Scientist: The target is D-ribose pyranase from Pasteurella multocida: MKKTALLNAPLSQVIATLGHTDSLTICDAGLPIPKQIERVDLALSAGVPSFLQTFHAVVTEMFVERAIIAEEIKEKNPKILTALLNSLAQLEQQQGNQIEVQYVSHDMFKTYTHASKAIVRSGECSPYANIILYSGVPF

The starting design is a 68-residue minibinder: SLEQELRELEQEERDLEAAIAFLERLIARNEASGDPKKIAAAAEDKIFLAELKVKLVEVRARKAAVQQ

Computed backbone of the complex, before any changes:
Amino acid sequence: MKKTALLNAPLSQVIATLGHTDSLTICDAGLPIPKQIERVDLALSAGVPSFLQTFHAVVTEMFVERAIIAEEIKEKNPKILTALLNSLAQLEQQQGNQIEVQYVSHDMFKTYTHASKAIVRSGECSPYANIILYSGVPF
Amino acid sequence: SLEQELRELEQEERDLEAAIAFLERLIARNEASGDPKKIAAAAEDKIFLAELKVKLVEVRARKAAVQQ
Repeated sequence: MKKTALLNAPLSQVIATLGHTDSLTICDAGLPIPKQIERVDLALSAGVPSFLQTFHAVVTEMFVERAIIAEEIKEKNPKILTALLNSLAQLEQQQGNQIEVQYVSHDMFKTYTHASKAIVRSGECSPYANIILYSGVPF
Repeated sequence: SLEQELRELEQEERDLEAAIAFLERLIARNEASGDPKKIAAAAEDKIFLAELKVKLVEVRARKAAVQQ
């Protein structure tokens, strides 16, 4: 069996195929997902899985060097942002690197999602609970 | 129980401390970048940092109250 908590087969396959600088988007239930980008739709019902549950499962498997977050999260969802910053601090310690965080407008965020290898949809219903994660190299 | 409440407050304190430390490092890197957009983002992050520090003071006060 898999050693980590991530059990979802499509998501596991996406993560296993990430090369250096490839990106993976994790989004709330409402983010528009471009038709040409691989959709990993985990949403079961409102709030399930949460954005943070999804994020934590992904980062157990993915080595992250950089993240993009929509700037609007600071005002509109500071609770989720605080939790993300805490999780990124722990992830840096586990990986032994520095994770760059870039803030962009929500419009630019949506533009950047077009370059992701996949977009993972959570059941999260709070606003701006989205992140683009960029794959680093653990060697 | 008061013991359980204290443990929860201690965890919240550690979580806020970790988030603050990460944000401070991010602000410092962005200010040093020479990129006007990153420098502007650091200024906005300082506002959010101040909010987190207020929350940390509140959590520490609640923790001290429970320990009495």

Where do they meet?

Colleague: All structures and binding outcomes here are computed, not measured. The binder lays two helices across a target helix and the neighbouring strand. From its first helix, Phe22 rests against target Leu85, Leu88, Ala89, Glu92 and Val101, while Arg25 pairs with target Glu92. From its second, Lys38 pairs with target Glu100, and Phe48 and Leu52 add nonpolar contacts. Each variant is compared with the template, meaning the best design so far.

Scientist: What does R29Q do, late in the binder's first helix?

Colleague: It ranks far worse. Arg29 donates a hydrogen bond to the backbone of target Ile99, and with glutamine the binder cannot be placed reliably. The shorter, neutral side chain may lack the reach or charge this template depends on.

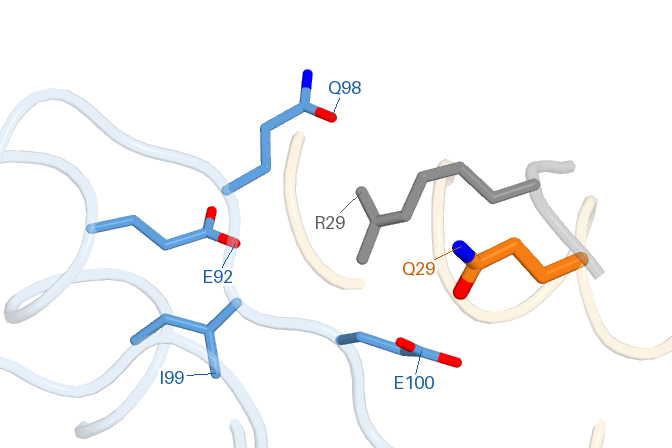
R29Q near target Glu92, Gln98, Ile99 and Glu100, with the old side chain gray, the new one orange and target residues blue. These views use one predicted model apiece and draw its polar contacts as dashes; the text follows the consensus of the predictions, so the two can differ.

Scientist: And E44R, in the second helix?

Colleague: Computed binding goes up sharply, and this variant becomes the template. Glu44 forms a salt bridge with target Lys74 but sits near the negative Glu71. Arginine reverses the arrangement, pairing with Glu71 while lying near Lys74. Each has one attraction and one repulsion, so the inference is that a positive residue suits this spot better overall.

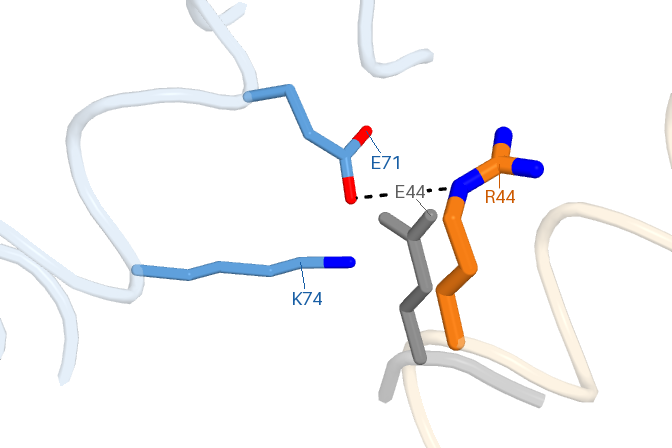
E44R beside target Glu71 and Lys74.

Scientist: How does L26K fare, in the first helix?

Colleague: It ranks better and is carried forward. Leucine simply leans on target Val101; lysine keeps that contact and hydrogen bonds to the same residue's backbone, which plausibly helps. Other contacts shift too: binder Asp15 and Leu16 now meet target Thr82, packing against target Asn86 is reduced, and binder Arg29 loses its backbone bond.

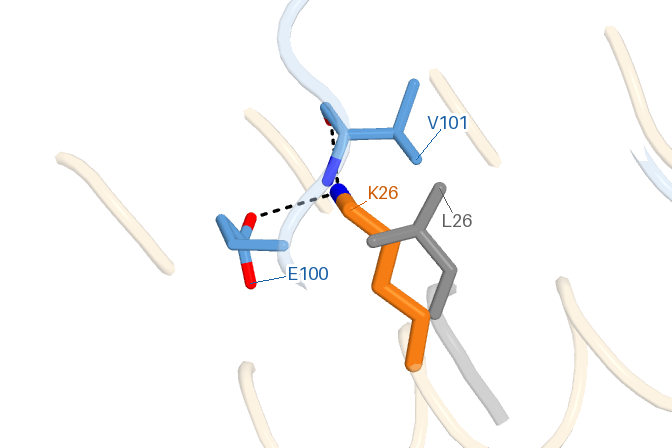
L26K with target Glu100 and Val101.

Scientist: What about D15F, earlier in that helix?

Colleague: Computed binding goes down steeply. Asp15 fits against target Thr82 and Ala83 and hydrogen bonds to Asn86. Phenylalanine cannot make that bond and may be too bulky so close to the target helix, though there is no dependable model of this complex to inspect.

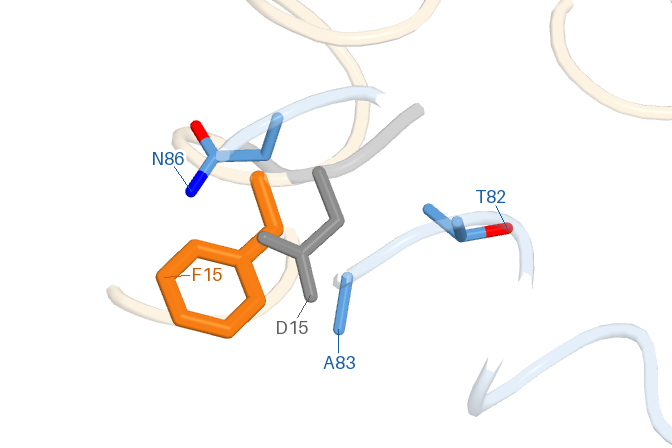
D15F facing target Thr82, Ala83 and Asn86.

Scientist: What comes of E51K, on the second helix?

Colleague: The variant ranks better and takes over as template. Glu51 has no consistent partner, whereas lysine makes a salt bridge with target Glu75. A bridge between binder Arg29 and target Glu100 drops out, but offering a second positive charge to the target's Glu71 and Glu75 region appears to outweigh that.

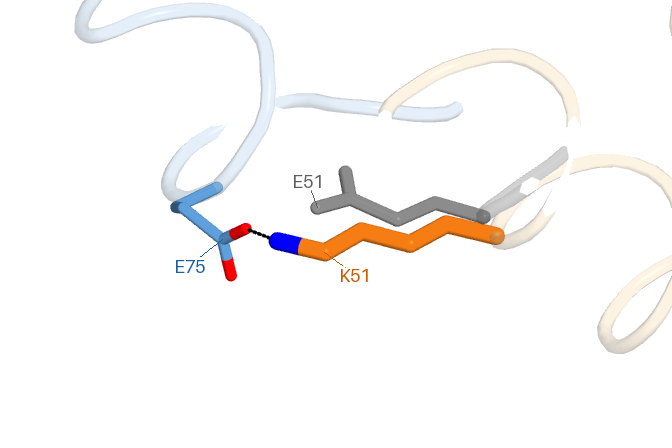
E51K and target Glu75.

Scientist: And F48V, one turn away?

Colleague: That one ranks far worse. The Phe48 ring lies against target Lys74 and Leu81, and with valine the prediction settles on no trustworthy arrangement. Valine is also hydrophobic, but it is probably too short to cover that surface, and its branching is less favorable in a helix.

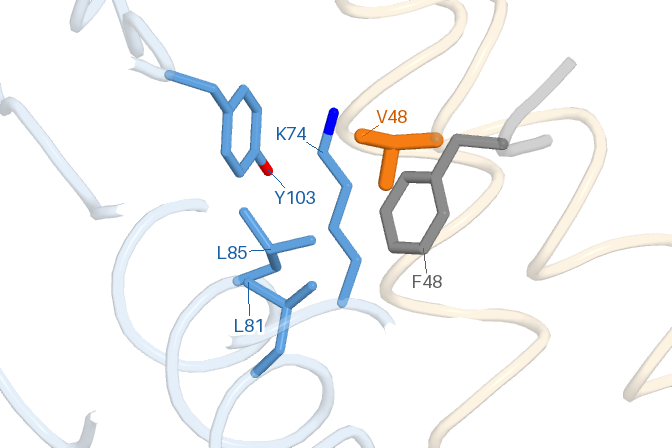
F48V among target Lys74, Leu81, Leu85 and Tyr103.

Scientist: What happens when binder position 26 changes again, with K26Q?

Colleague: Computed binding goes up, so glutamine joins the template. It gives up lysine's salt bridge with target Glu100 but retains both the packing and the backbone hydrogen bond at Val101, suggesting that the charge is dispensable. Elsewhere, binder Asp45 gains a bridge to target Lys74, while binder Glu12 and Leu16 lose contacts, so the gain may not be purely local.

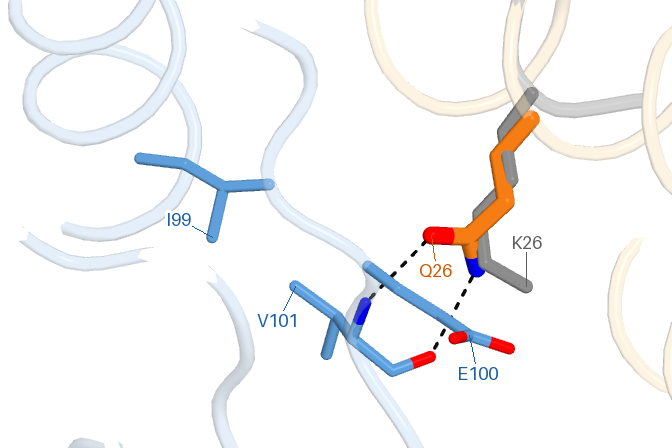
K26Q alongside target Ile99, Glu100 and Val101.

Scientist: How about A18L, in the middle of the first helix?

Colleague: It ranks worse, and alanine stays. Ala18 touches target Asn86, and leucine extends that contact to Gln90. Although some contacts appear elsewhere, binder Asp15 and Ala19 come off target Thr82, and Asp15 also leaves target Ala83. The larger side chain may nudge the helix out of a close fit.

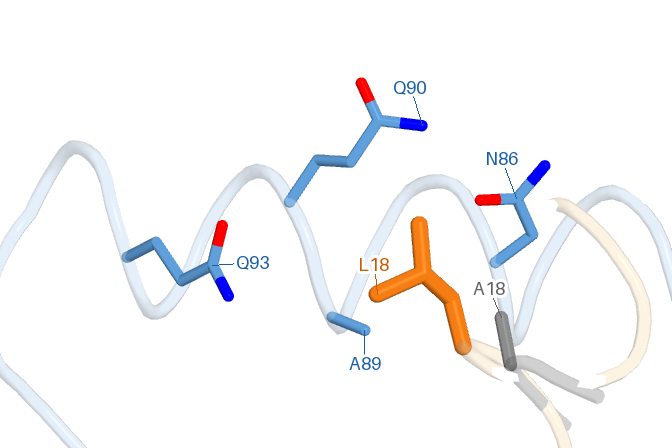
A18L near target Asn86, Ala89, Gln90 and Gln93.

Scientist: What does an aromatic residue do in Q26Y?

Colleague: Computed binding goes down a long way. Tyrosine keeps glutamine's packing and backbone bond at target Val101 and adds contact with Glu100, while binder Leu52 loses target Thr82. The ring might alter how the binder sits, but these contacts do not explain so large a drop.

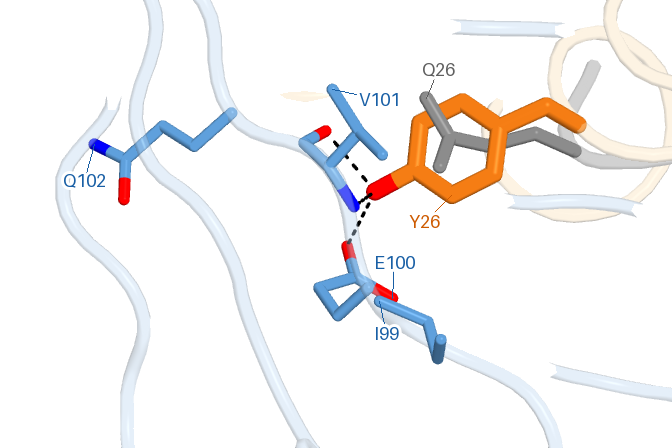
Q26Y with target Ile99, Glu100, Val101 and Gln102.

Scientist: Back at binder position 15, how does D15I compare?

Colleague: It ranks about level with the template and is not kept. Isoleucine lies against target Thr82 and Asn86, giving up aspartate's hydrogen bond and its contact with Ala83. Binder Arg44 regains its bridge to target Glu71, and binder Phe48 reaches target Pro78, which may compensate.

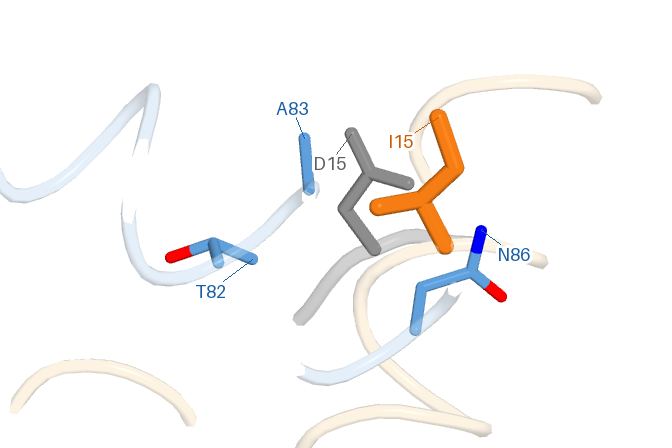
D15I beside target Thr82, Ala83 and Asn86.

Scientist: And the smaller, polar threonine of D15T?

Colleague: Computed binding is essentially unchanged, so Asp15 remains. Threonine contacts target Thr82 and Asn86 much as isoleucine does, with similar gains elsewhere. As both variants do without the hydrogen bond and the negative charge, neither feature seems essential.

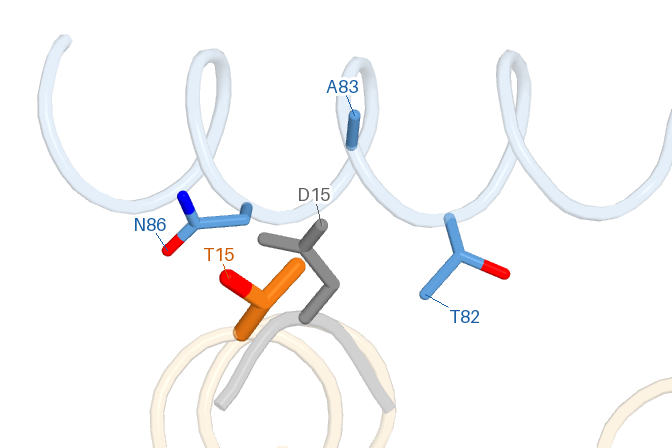
D15T beside target Thr82, Ala83 and Asn86.

Scientist: What about E12D, a turn earlier?

Colleague: The ranking hardly moves, and the template stands. Glu12 only grazes target Lys79, while aspartate forms a salt bridge with it. An ion pair at the rim of an interface competes with water, which may be why this one brings no clear benefit.

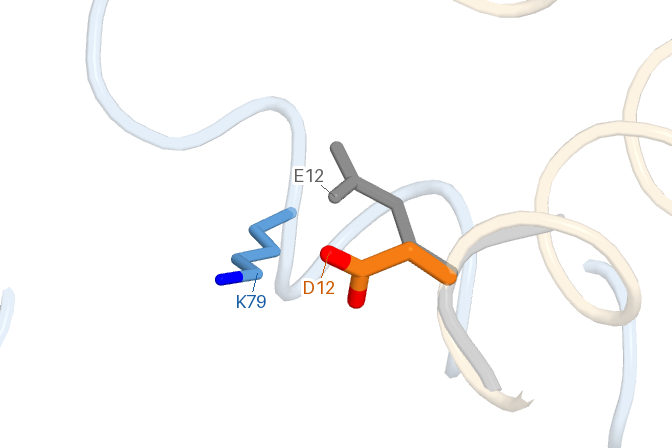
E12D and target Lys79.

Scientist: How does D15F do now that the template carries Lys51 and Gln26?

Colleague: Again it ranks far worse. This time the ring is modelled against target Ala83 and Asn86, without aspartate's Thr82 contact or hydrogen bond. Isoleucine and threonine lose that bond at no apparent cost, so bulk and the loss of Thr82 are likelier causes.

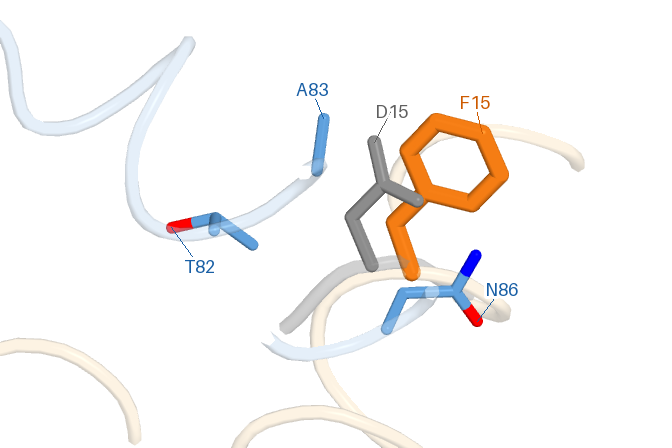
D15F in the Lys51 and Gln26 template, with target Thr82, Ala83 and Asn86.

Scientist: What is the effect of R7A, near the binder's N terminus?

Colleague: Computed binding holds steady, and the mutation is left out. Neither arginine nor alanine has a lasting contact with the target here, consistent with a position outside the interface.

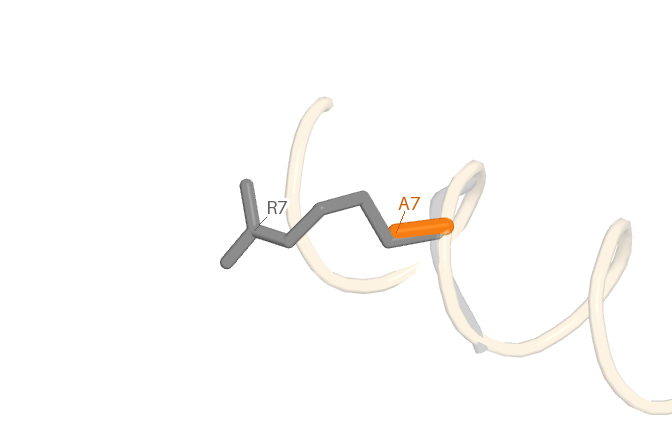
R7A, with no target residue near enough to draw.

Scientist: And R14G, further along that helix?

Colleague: It ranks about the same and is not adopted either. Both residues merely brush target Asn86, so there is little contact to lose. Glycine generally destabilizes helices, but no such penalty is evident in this ranking.

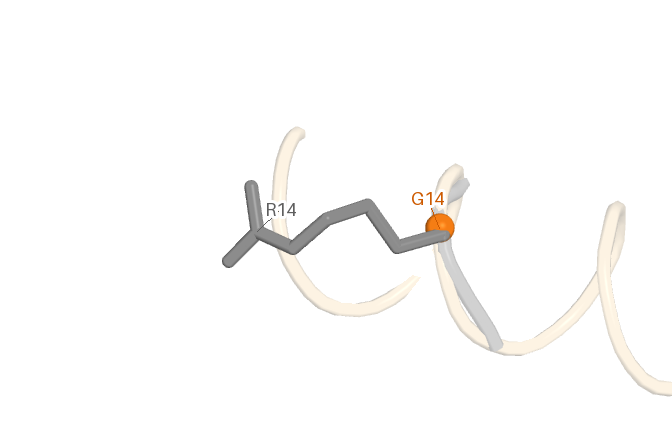
R14G, with no target residue within drawing distance.

Scientist: What does F48R do in the second helix?

Colleague: It sends computed binding far down. Phenylalanine covers target Lys74 and Leu81, whereas the arginine variant has no reliable placement. Arginine has length, but would presumably bring a positive charge beside a lysine and a nonpolar patch. Together with valine, it suggests that this position needs both size and hydrophobicity.

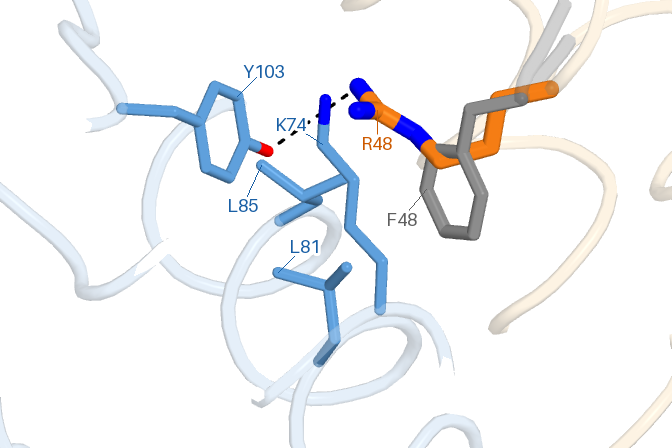
F48R among target Lys74, Leu81, Leu85 and Tyr103.

Scientist: And D45L, in the same helix?

Colleague: There is no real change in rank, so aspartate is retained. Leucine trades the salt bridge with target Lys74 for packing against Tyr103. Meanwhile binder Arg29 gains a bridge to target Glu100, and binder Gln26 loses its packing against target Val101. The exchanges seem to cancel.

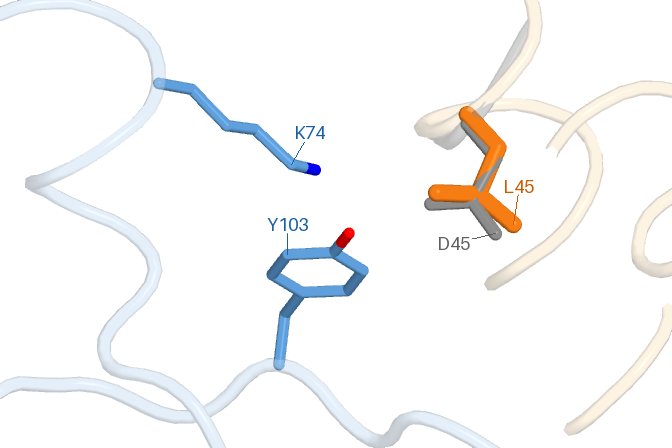
D45L near target Lys74 and Tyr103.

Scientist: Which design comes out best overall?

Colleague: The one carrying E44R, E51K and L26Q, the last reached by way of lysine. It ranks far better than the start, and its interface is predicted with confidence. Its sequence is: SLEQELRELEQEERDLEAAIAFLERQIARNEASGDPKKIAAAARDKIFLAKLKVKLVEVRARKAAVQQ

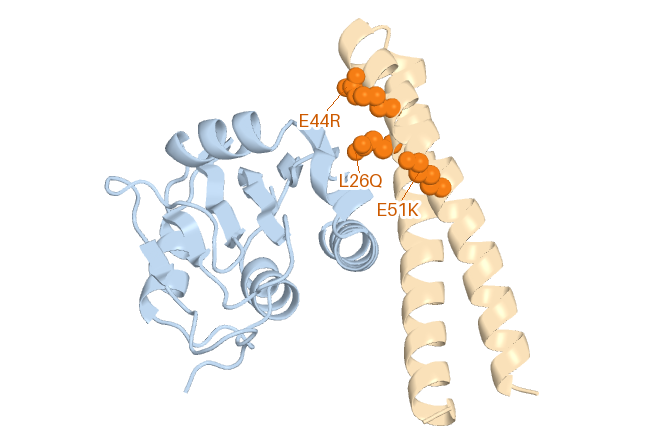
The final complex, with the target pale blue, the binder pale orange and side chains that differ from the start as orange spheres.

Scientist: So what does this target want from a binder?

Colleague: The predictions favor an aromatic core, with binder Phe48 against target Lys74 and Leu81, and binder Phe22 on the patch around target Leu85 and Val101. Phe22 is never mutated, so its role is inferred from contacts alone, as are those of binder Arg25, Lys38 and Leu52.

Along the target strand, they favor a flexible hydrogen-bonding side chain at binder position 26, glutamine above lysine. Arginine is preferred to glutamine at 29, at least in the starting design. Positive residues at binder positions 44 and 51 suit the region of target Glu71 and Glu75. Neither keeps a steady salt bridge in the final model, so the benefit may come from general charge matching.

Against the target helix, modest size is favored: alanine at binder position 18, and aspartate, threonine or isoleucine at 15. The changes to avoid are phenylalanine at 15, leucine at 18, tyrosine at 26, and a small or charged replacement for Phe48, all of which lower predicted binding.